The target was a TLDc domain-containing protein from Pentapetalae, possibly a single domain of it: MPKLTDESLFLYAELYGFLQLALPNIVKGCEWGSTVKHGISLRTLIRKSGDLPGPCLLITGDMQGAIFGGLFESPLAPTAKQKYQGTNQTFVFTTIDGGPRLFRPKGANRYFYLCLNDLLAFGGGGNFALRLDGDLLNFNFVARRLSGTSGPCDTFENQCLAHNQEFELKNVELWGFTHSSQYTN

The starting binder was a nanobody, numbered sequentially along its chain: QVQLVETGGGLVQAGGSLRLSCAASGSISRIETMGWFRQAPGKEREFVATIFWREDYTYYADSVKGRFTISRDNGKNMVYLQMHSLKPEDTAIYYCAASEELTLGYSRGFDYWGQGTQVTVSS

Here is the predicted structure of the unmutated complex.
């Protein structure tokens, strides 16, 4: 049974179990908690990551029903220059082909993830495996969704994670991990 | 570039047992997931079992859970399917499959396939 403190639009039991096995050992078996509820700007996503120190799982989806995302280390620290962060524990995943498939770094480079004020991306060497762009254009006062791109990259040797290389995101969820609700630090 | 060869199929009476083997060769250093699928005449290929190559994790279709066991021997590059309490509906061609990624029981998540071995369960 999933140990979630919050409802998820994306996590179903099989996907939860699959992703839990890929998590770093230090957070395996932990309760999952989220600080992101609905449509969100990239700036707010980065800020909310500060509530979830340690390994943090990004889960999102396109409008056609693919669920995808990646693992990074919180809090996100935007850099002034394109400076890659992360370790070999970084991964990306997708469900686009009817079930979960997860891509670990293959050793071609160390381009795990990149965080700028207006960009969060995984991978490099070709495309980004997953890129979330900031909402720089505030044309609509109602329910503006983040946009993103995905394509094959050398880091993960992944396929496109979404139905199209460019897509609108359905929702964005950030999941952190706690050992017990009794611990306060 | 990865070759998979299944063995161990045959004819068995209902209630009996068989052990299937899958030998992997070629560029196998990047394999992360192995699995078994089966296809009965006139039906689509269906998932049977998955095992992660470097993690202690197995996953089974509901129809075989408790009766079948997937296992591996990394030193011999072998994956096995031990089948017990066989039923006529288990009759199928059994395929070994492999992926360079962690994946579960979805055929499109697997990159390499064997030629299959026939299992026939008589009543």

All structures and binding outcomes described here were computational predictions, and none was measured.

## Variant 1: T103V

The swap T103V altered a CDR3 threonine that lay against the target's Arg101 and hydrogen-bonded to the backbone of its Pro100. Carrying T103V, the modelled complex appeared more stable than the starting one, and this variant became the parent for subsequent swaps. Valine kept the Arg101 contact but lacked the hydroxyl for the hydrogen bond. Since the two side chains have nearly the same shape, the site probably suited a small nonpolar group better than a polar one.

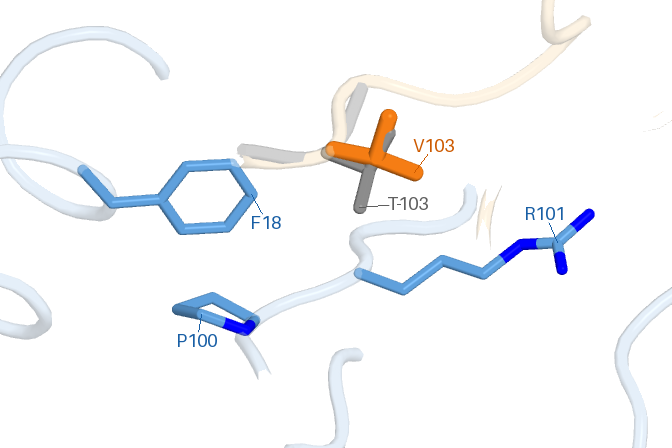
T103V beside target Phe18, Pro100 and Arg101, with the old side chain in gray, the new one in orange and target residues in blue. Throughout, dashed lines are the polar contacts of just the one model drawn; the discussion ignores those that don't recur across predictions.

## Variant 2: V103L/Y106G

V103L/Y106G enlarged the valine next to target Arg101 and removed a CDR3 tyrosine ring that covered the target loop from Gly98 to Pro100. Predicted affinity after these swaps stood below that of the parent, which was retained. No reliable binding arrangement emerged. Crowding by leucine, loss of the ring or the flexibility of glycine could each have been responsible.

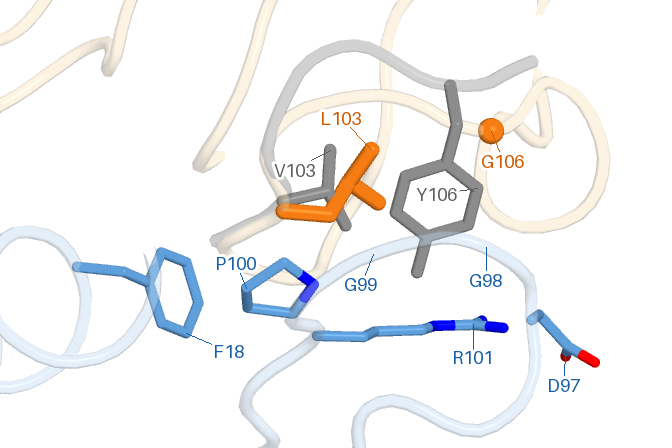
V103L/Y106G with target Phe18 and the stretch from Asp97 to Arg101.

## Variant 3: G109E

G109E placed an acid at a CDR3 glycine that only grazed target Arg101. With the parent as the baseline, the swap sharply lowered computed affinity. The binder could not be placed with confidence, despite the apparent opportunity for a salt bridge. The loop may have needed the small size or backbone freedom of glycine.

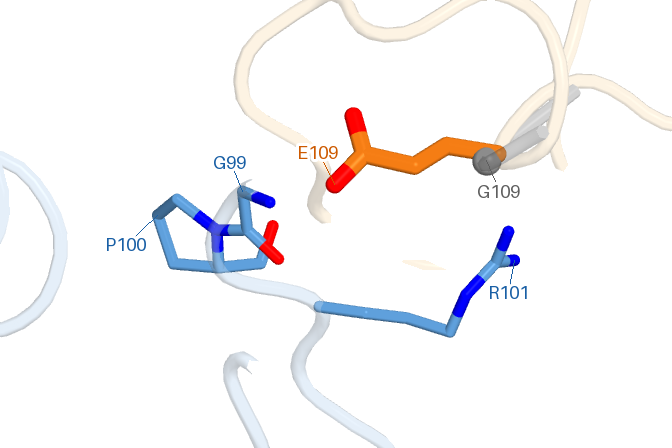
G109E near target Gly99, Pro100 and Arg101.

## Variant 4: L102Y

L102Y replaced a CDR3 leucine that nestled against the target's Phe18 and Leu102 and shared a backbone hydrogen bond with the latter, a strand residue. The swap made predicted binding much weaker. The resulting contacts were uncertain, but a long, rigid ring with a polar tip plausibly fitted this hydrophobic site poorly and disturbed the backbone pairing.

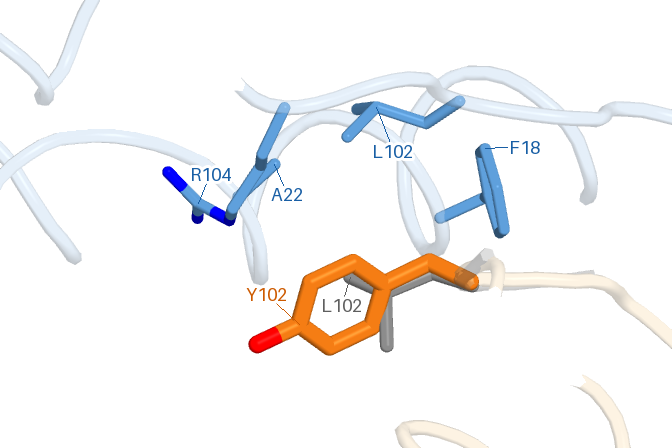
L102Y among target Phe18, Ala22, Leu102 and Arg104.

## Variant 5: S99L

S99L changed a serine at the start of CDR3 that had only marginal contact with target Arg101. With leucine there, the modelled complex appeared far less stable than the parent's. No well-defined pose was found. So slight an original contact did not explain the loss, though the larger side chain may have distorted the base of the loop.

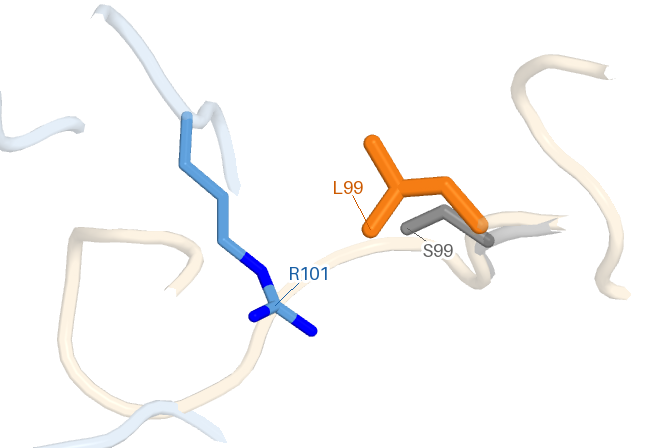
S99L laid onto the parent's pose, beside target Arg101.

## Variant 6: S99F

S99F put an aromatic ring in place of the same serine, on the fringe of target Arg101. Expected affinity after the swap stood far below the parent's. The binder again lacked a dependable placement. Together, the two serine variants suggested that this position had little room for hydrophobic bulk, or that the hydroxyl helped to shape CDR3.

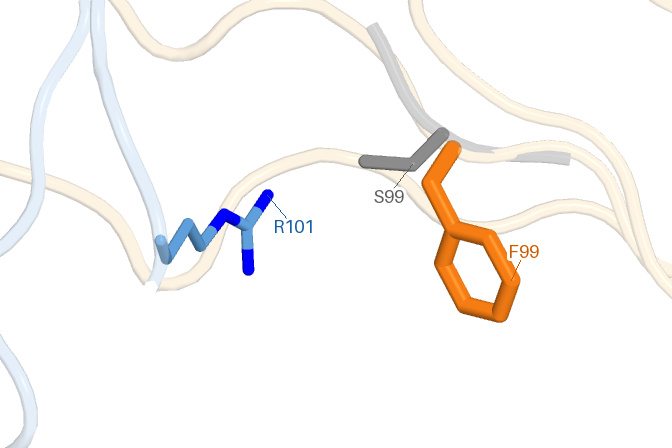
S99F superimposed on the parent's pose, with target Arg101.

## Variant 7: E101L

E101L exchanged a CDR3 glutamate that lay along the target strand from Arg101 to Phe103 and formed salt bridges with target Arg101 and Lys106. Relative to the parent, it greatly lowered predicted affinity. The model gave no trustworthy interface. Leucine could form neither salt bridges nor side-chain hydrogen bonds, and was probably a poor partner for the charged groups around this site.

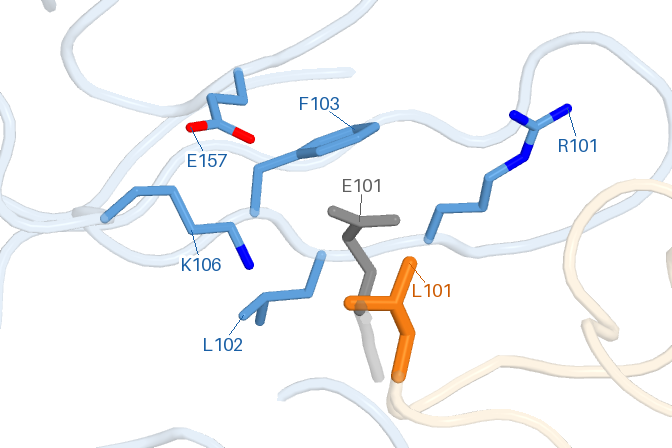
E101L with target Arg101, Leu102, Phe103, Lys106 and Glu157.

## Variant 8: E100N

E100N neutralized a CDR3 glutamate that sat close to the like charge of target Glu157. It made essentially no difference to computed binding and was not carried forward. The asparagine merely brushed target Lys106. Any repulsion relieved was presumably small, or was offset by another loss.

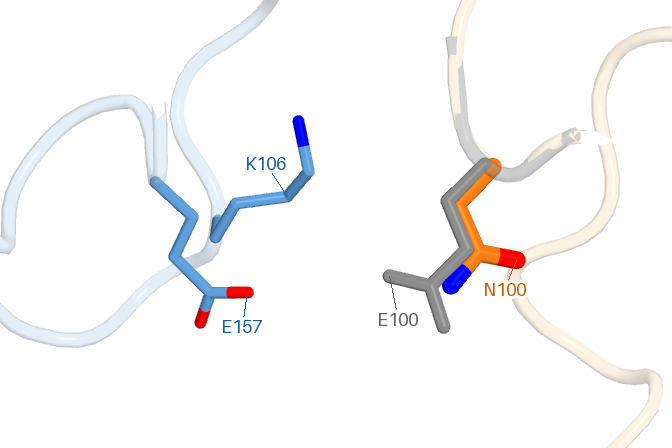
E100N near target Lys106 and Glu157.

## Variant 9: Y57F/L104Y

Y57F/L104Y altered two binder loops. Tyr57 in CDR2 rested on target Leu21, while Leu104 in CDR3 contacted target Glu14, Phe18 and Pro100 and shared a backbone hydrogen bond with that proline. Carrying both swaps, the complex was predicted to be much less stable than the parent's. Its geometry was unresolved. Crowding by Tyr104 between the target's helix and loop seemed a likelier cause than the lost hydroxyl at position 57, but neither swap was examined alone.

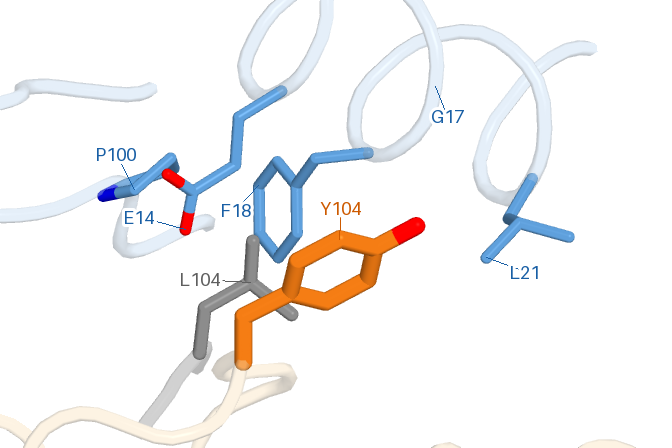
The L104Y swap with target Glu14, Gly17, Phe18, Leu21 and Pro100.

## Variant 10: L102I

L102I substituted an isomer for the binder leucine that met target Phe18 and paired with the backbone of target Leu102. Modelled affinity after the swap fell far below that of the parent. No convincing pose remained. Isoleucine is similarly hydrophobic but branches nearer the backbone, so this result and that of L102Y implied a preference for the particular shape of leucine.

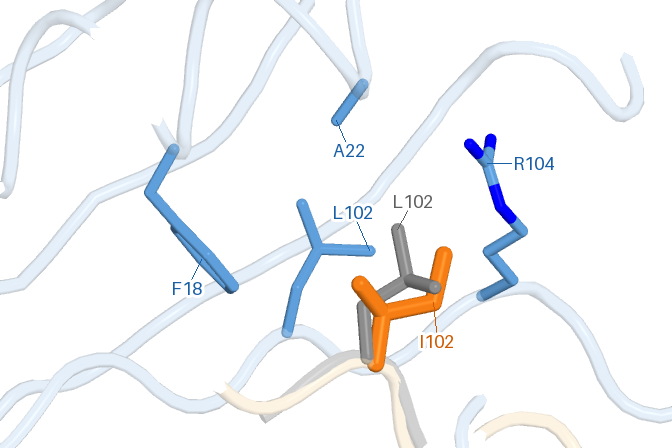
L102I among target Phe18, Ala22, Leu102 and Arg104.

## Variant 11: E101H

E101H introduced an imidazole ring in place of the glutamate that bridged target Arg101 and Lys106. Against the parent baseline, it raised predicted affinity by a large margin, and the T103V/E101H design became the parent.

His101 pressed against target Arg101, Phe103 and Glu157 and hydrogen-bonded to the Glu157 backbone. Elsewhere, binder Glu32 in CDR1 gained salt bridges with target Arg104 and Lys106, and binder Leu102 reached Arg104. Histidine probably helped by combining a flat packing surface with a hydrogen-bonding group, which leucine had lacked, while Glu32 took over the pairing with Lys106.

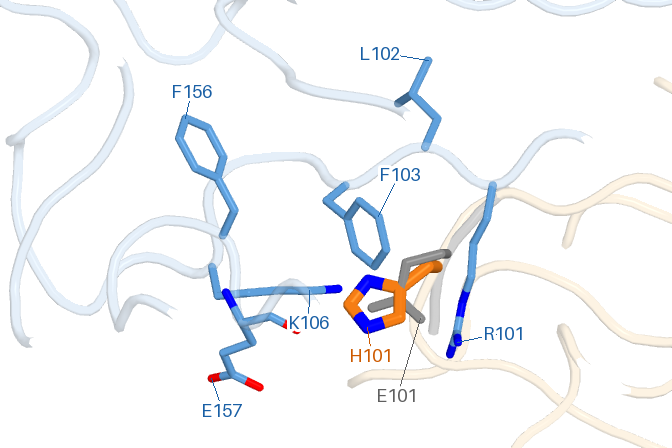
E101H with target Arg101 to Phe103, Lys106, Phe156 and Glu157.

## Variant 12: H101I

H101I put a branched aliphatic side chain where histidine had touched target Arg101, Phe103 and Glu157. It made computed binding much weaker. Isoleucine still met Arg101 and Phe103 but lost both the packing and the hydrogen bond at Glu157. Binder Tyr106 also lost its contact with target Asp97 and its bond to the target Gly99 backbone. Hydrophobic contact with the strand thus seemed insufficient at this position.

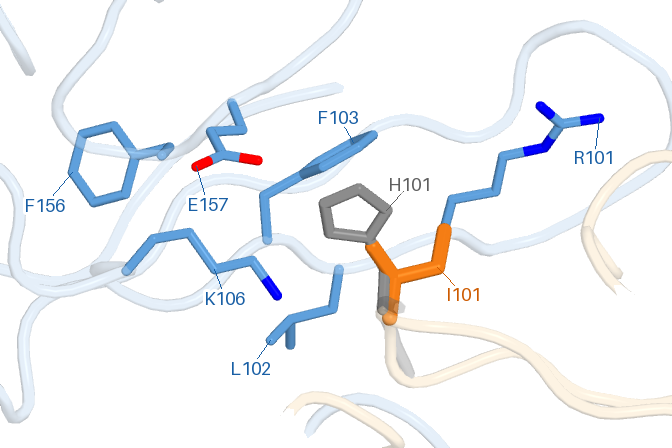
H101I beside target Arg101, Phe103, Glu157 and their neighbors.

## Variant 13: E55D/H101E

E55D/H101E shortened a CDR2 acid that formed a salt bridge with target Arg104, and returned the histidine bonded to target Glu157 to glutamate. With this pair, the modelled complex appeared far less stable than the parent's. The binder had no reliable position on the target. Reversing the favorable E101H swap probably explained much of the loss. Glu101 had earlier supported a defined interface, however, so the shorter reach of Asp55 may also have mattered.

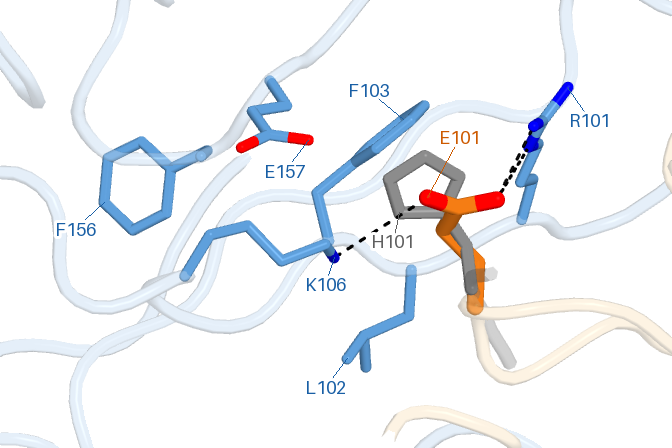
The H101E swap with target Arg101 to Phe103, Lys106, Phe156 and Glu157.

## Variant 14: H101Q/Y106S

H101Q/Y106S replaced the same histidine along with the tyrosine that spanned target Asp97 to Pro100 and hydrogen-bonded to the Gly99 backbone. Predicted affinity afterward stood far beneath the parent's. Gln101 retained only the contact with target Phe103, Ser106 bonded to the backbone of target Asp97, and binder Glu32 lost its salt bridge to target Lys106. Packing diminished at both positions, so the decline could not be assigned to either swap alone.

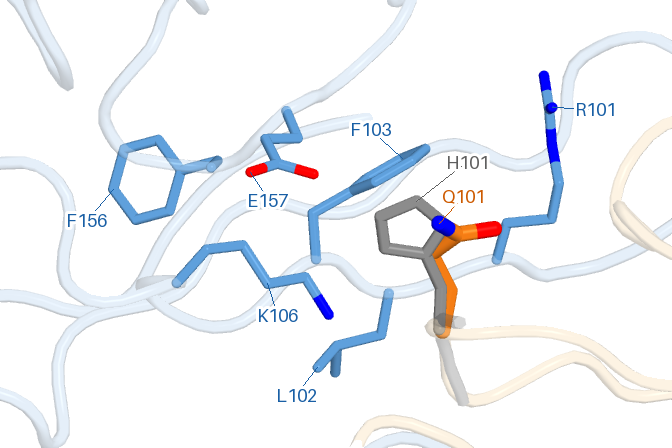
The H101Q swap near target Arg101, Phe103, Lys106 and Glu157.

## Variant 15: R30Y

R30Y exchanged the CDR1 arginine that formed a salt bridge with target Glu157. Compared with the parent, it steeply lowered expected affinity. Tyr30 made only glancing contact with target Lys106. Binder Tyr106 gained packing and a hydrogen bond at target Glu14 but lost its Asp97 contact and Gly99 backbone bond. The missing charge pair was the simplest explanation, since a neutral ring could not complement Glu157 as arginine had.

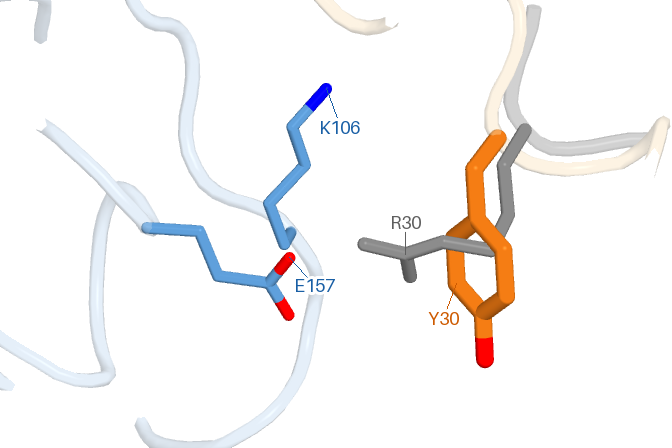
R30Y with target Lys106 and Glu157.

## Variant 16: Y57H

Y57H placed a smaller, more polar ring at the CDR2 position resting on target Leu21. It left predicted binding about the same, and the parent was kept. His57 preserved the Leu21 contact, which suggested that either ring supplied enough surface there.

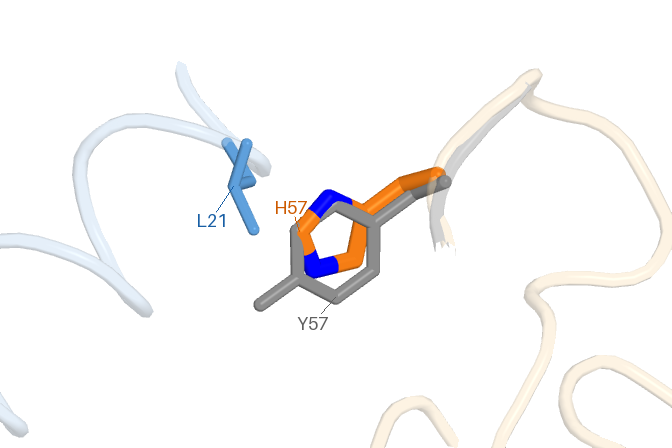
Y57H beside target Leu21.

## Variant 17: G105H/R108G

G105H/R108G added a side chain at a CDR3 glycine with no persistent target contact and removed an arginine that leaned on target Asp97. Carrying both swaps, the modelled complex appeared more stable than the parent's, and both were retained.

His105 hydrogen-bonded to target Glu14, whereas Gly108 made no lasting contact. Binder Tyr59 in CDR2 also gained packing and a hydrogen bond at Glu14. Binder Tyr106 traded its target Gly98 contact and Gly99 backbone bond for packing against target Arg101, which His101 no longer touched. The new bonds to Glu14 offered a plausible reason for the gain, although the effect of His105 could not be separated from that of Gly108.

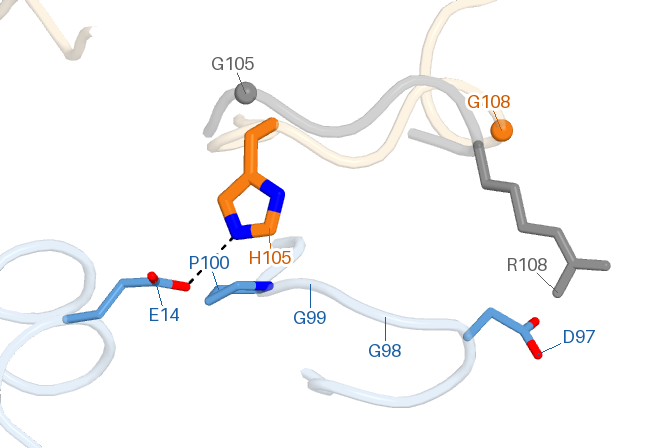
G105H/R108G with target Glu14 and the loop from Asp97 to Pro100.

## The resulting design and the target's preferences

The best design carried E101H/T103V/G105H/R108G and was predicted to bind far more strongly than the starting nanobody, through a confidently modelled interface.

Its sequence was: QVQLVETGGGLVQAGGSLRLSCAASGSISRIETMGWFRQAPGKEREFVATIFWREDYTYYADSVKGRFTISRDNGKNMVYLQMHSLKPEDTAIYYCAASEHLVLHYSGGFDYWGQGTQVTVSS

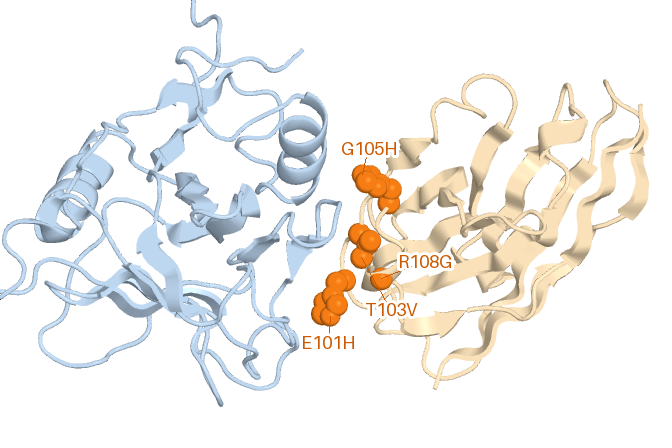
The whole final complex, with the target in pale blue, the binder in pale orange and side chains differing from the start as orange spheres.

The predictions favored an interface carried by CDR3 residues 101 to 106. At its center, binder Leu102 and Leu104 packed against target Phe18 and made backbone hydrogen bonds with target Leu102 and Pro100, respectively. Position 101 did best with histidine, which reached both target Phe103 and the Glu157 backbone, and position 103 with a compact nonpolar valine. His105, favored in combination with Gly108, joined Tyr59 in bonding to target Glu14, while the Tyr106 ring covered target Asp97 and Arg101.

Around this core, the favored design paired opposite charges: binder Arg30 with target Glu157, binder Glu32 with target Arg104 and Lys106, and binder Glu55 with Arg104. Binder Phe52 and Tyr57 covered target Leu21. Histidine at binder position 57 and asparagine at 100 were tolerated without benefit.

The predictions argued against bulky hydrophobic residues at binder position 99, glutamate at 109, aliphatic residues at 101, reshaping Leu102 and giving up the charge of Arg30. Enlarging positions 103 or 104, shortening Glu55 and removing the Tyr106 ring were also disfavored, though that evidence came only from paired swaps.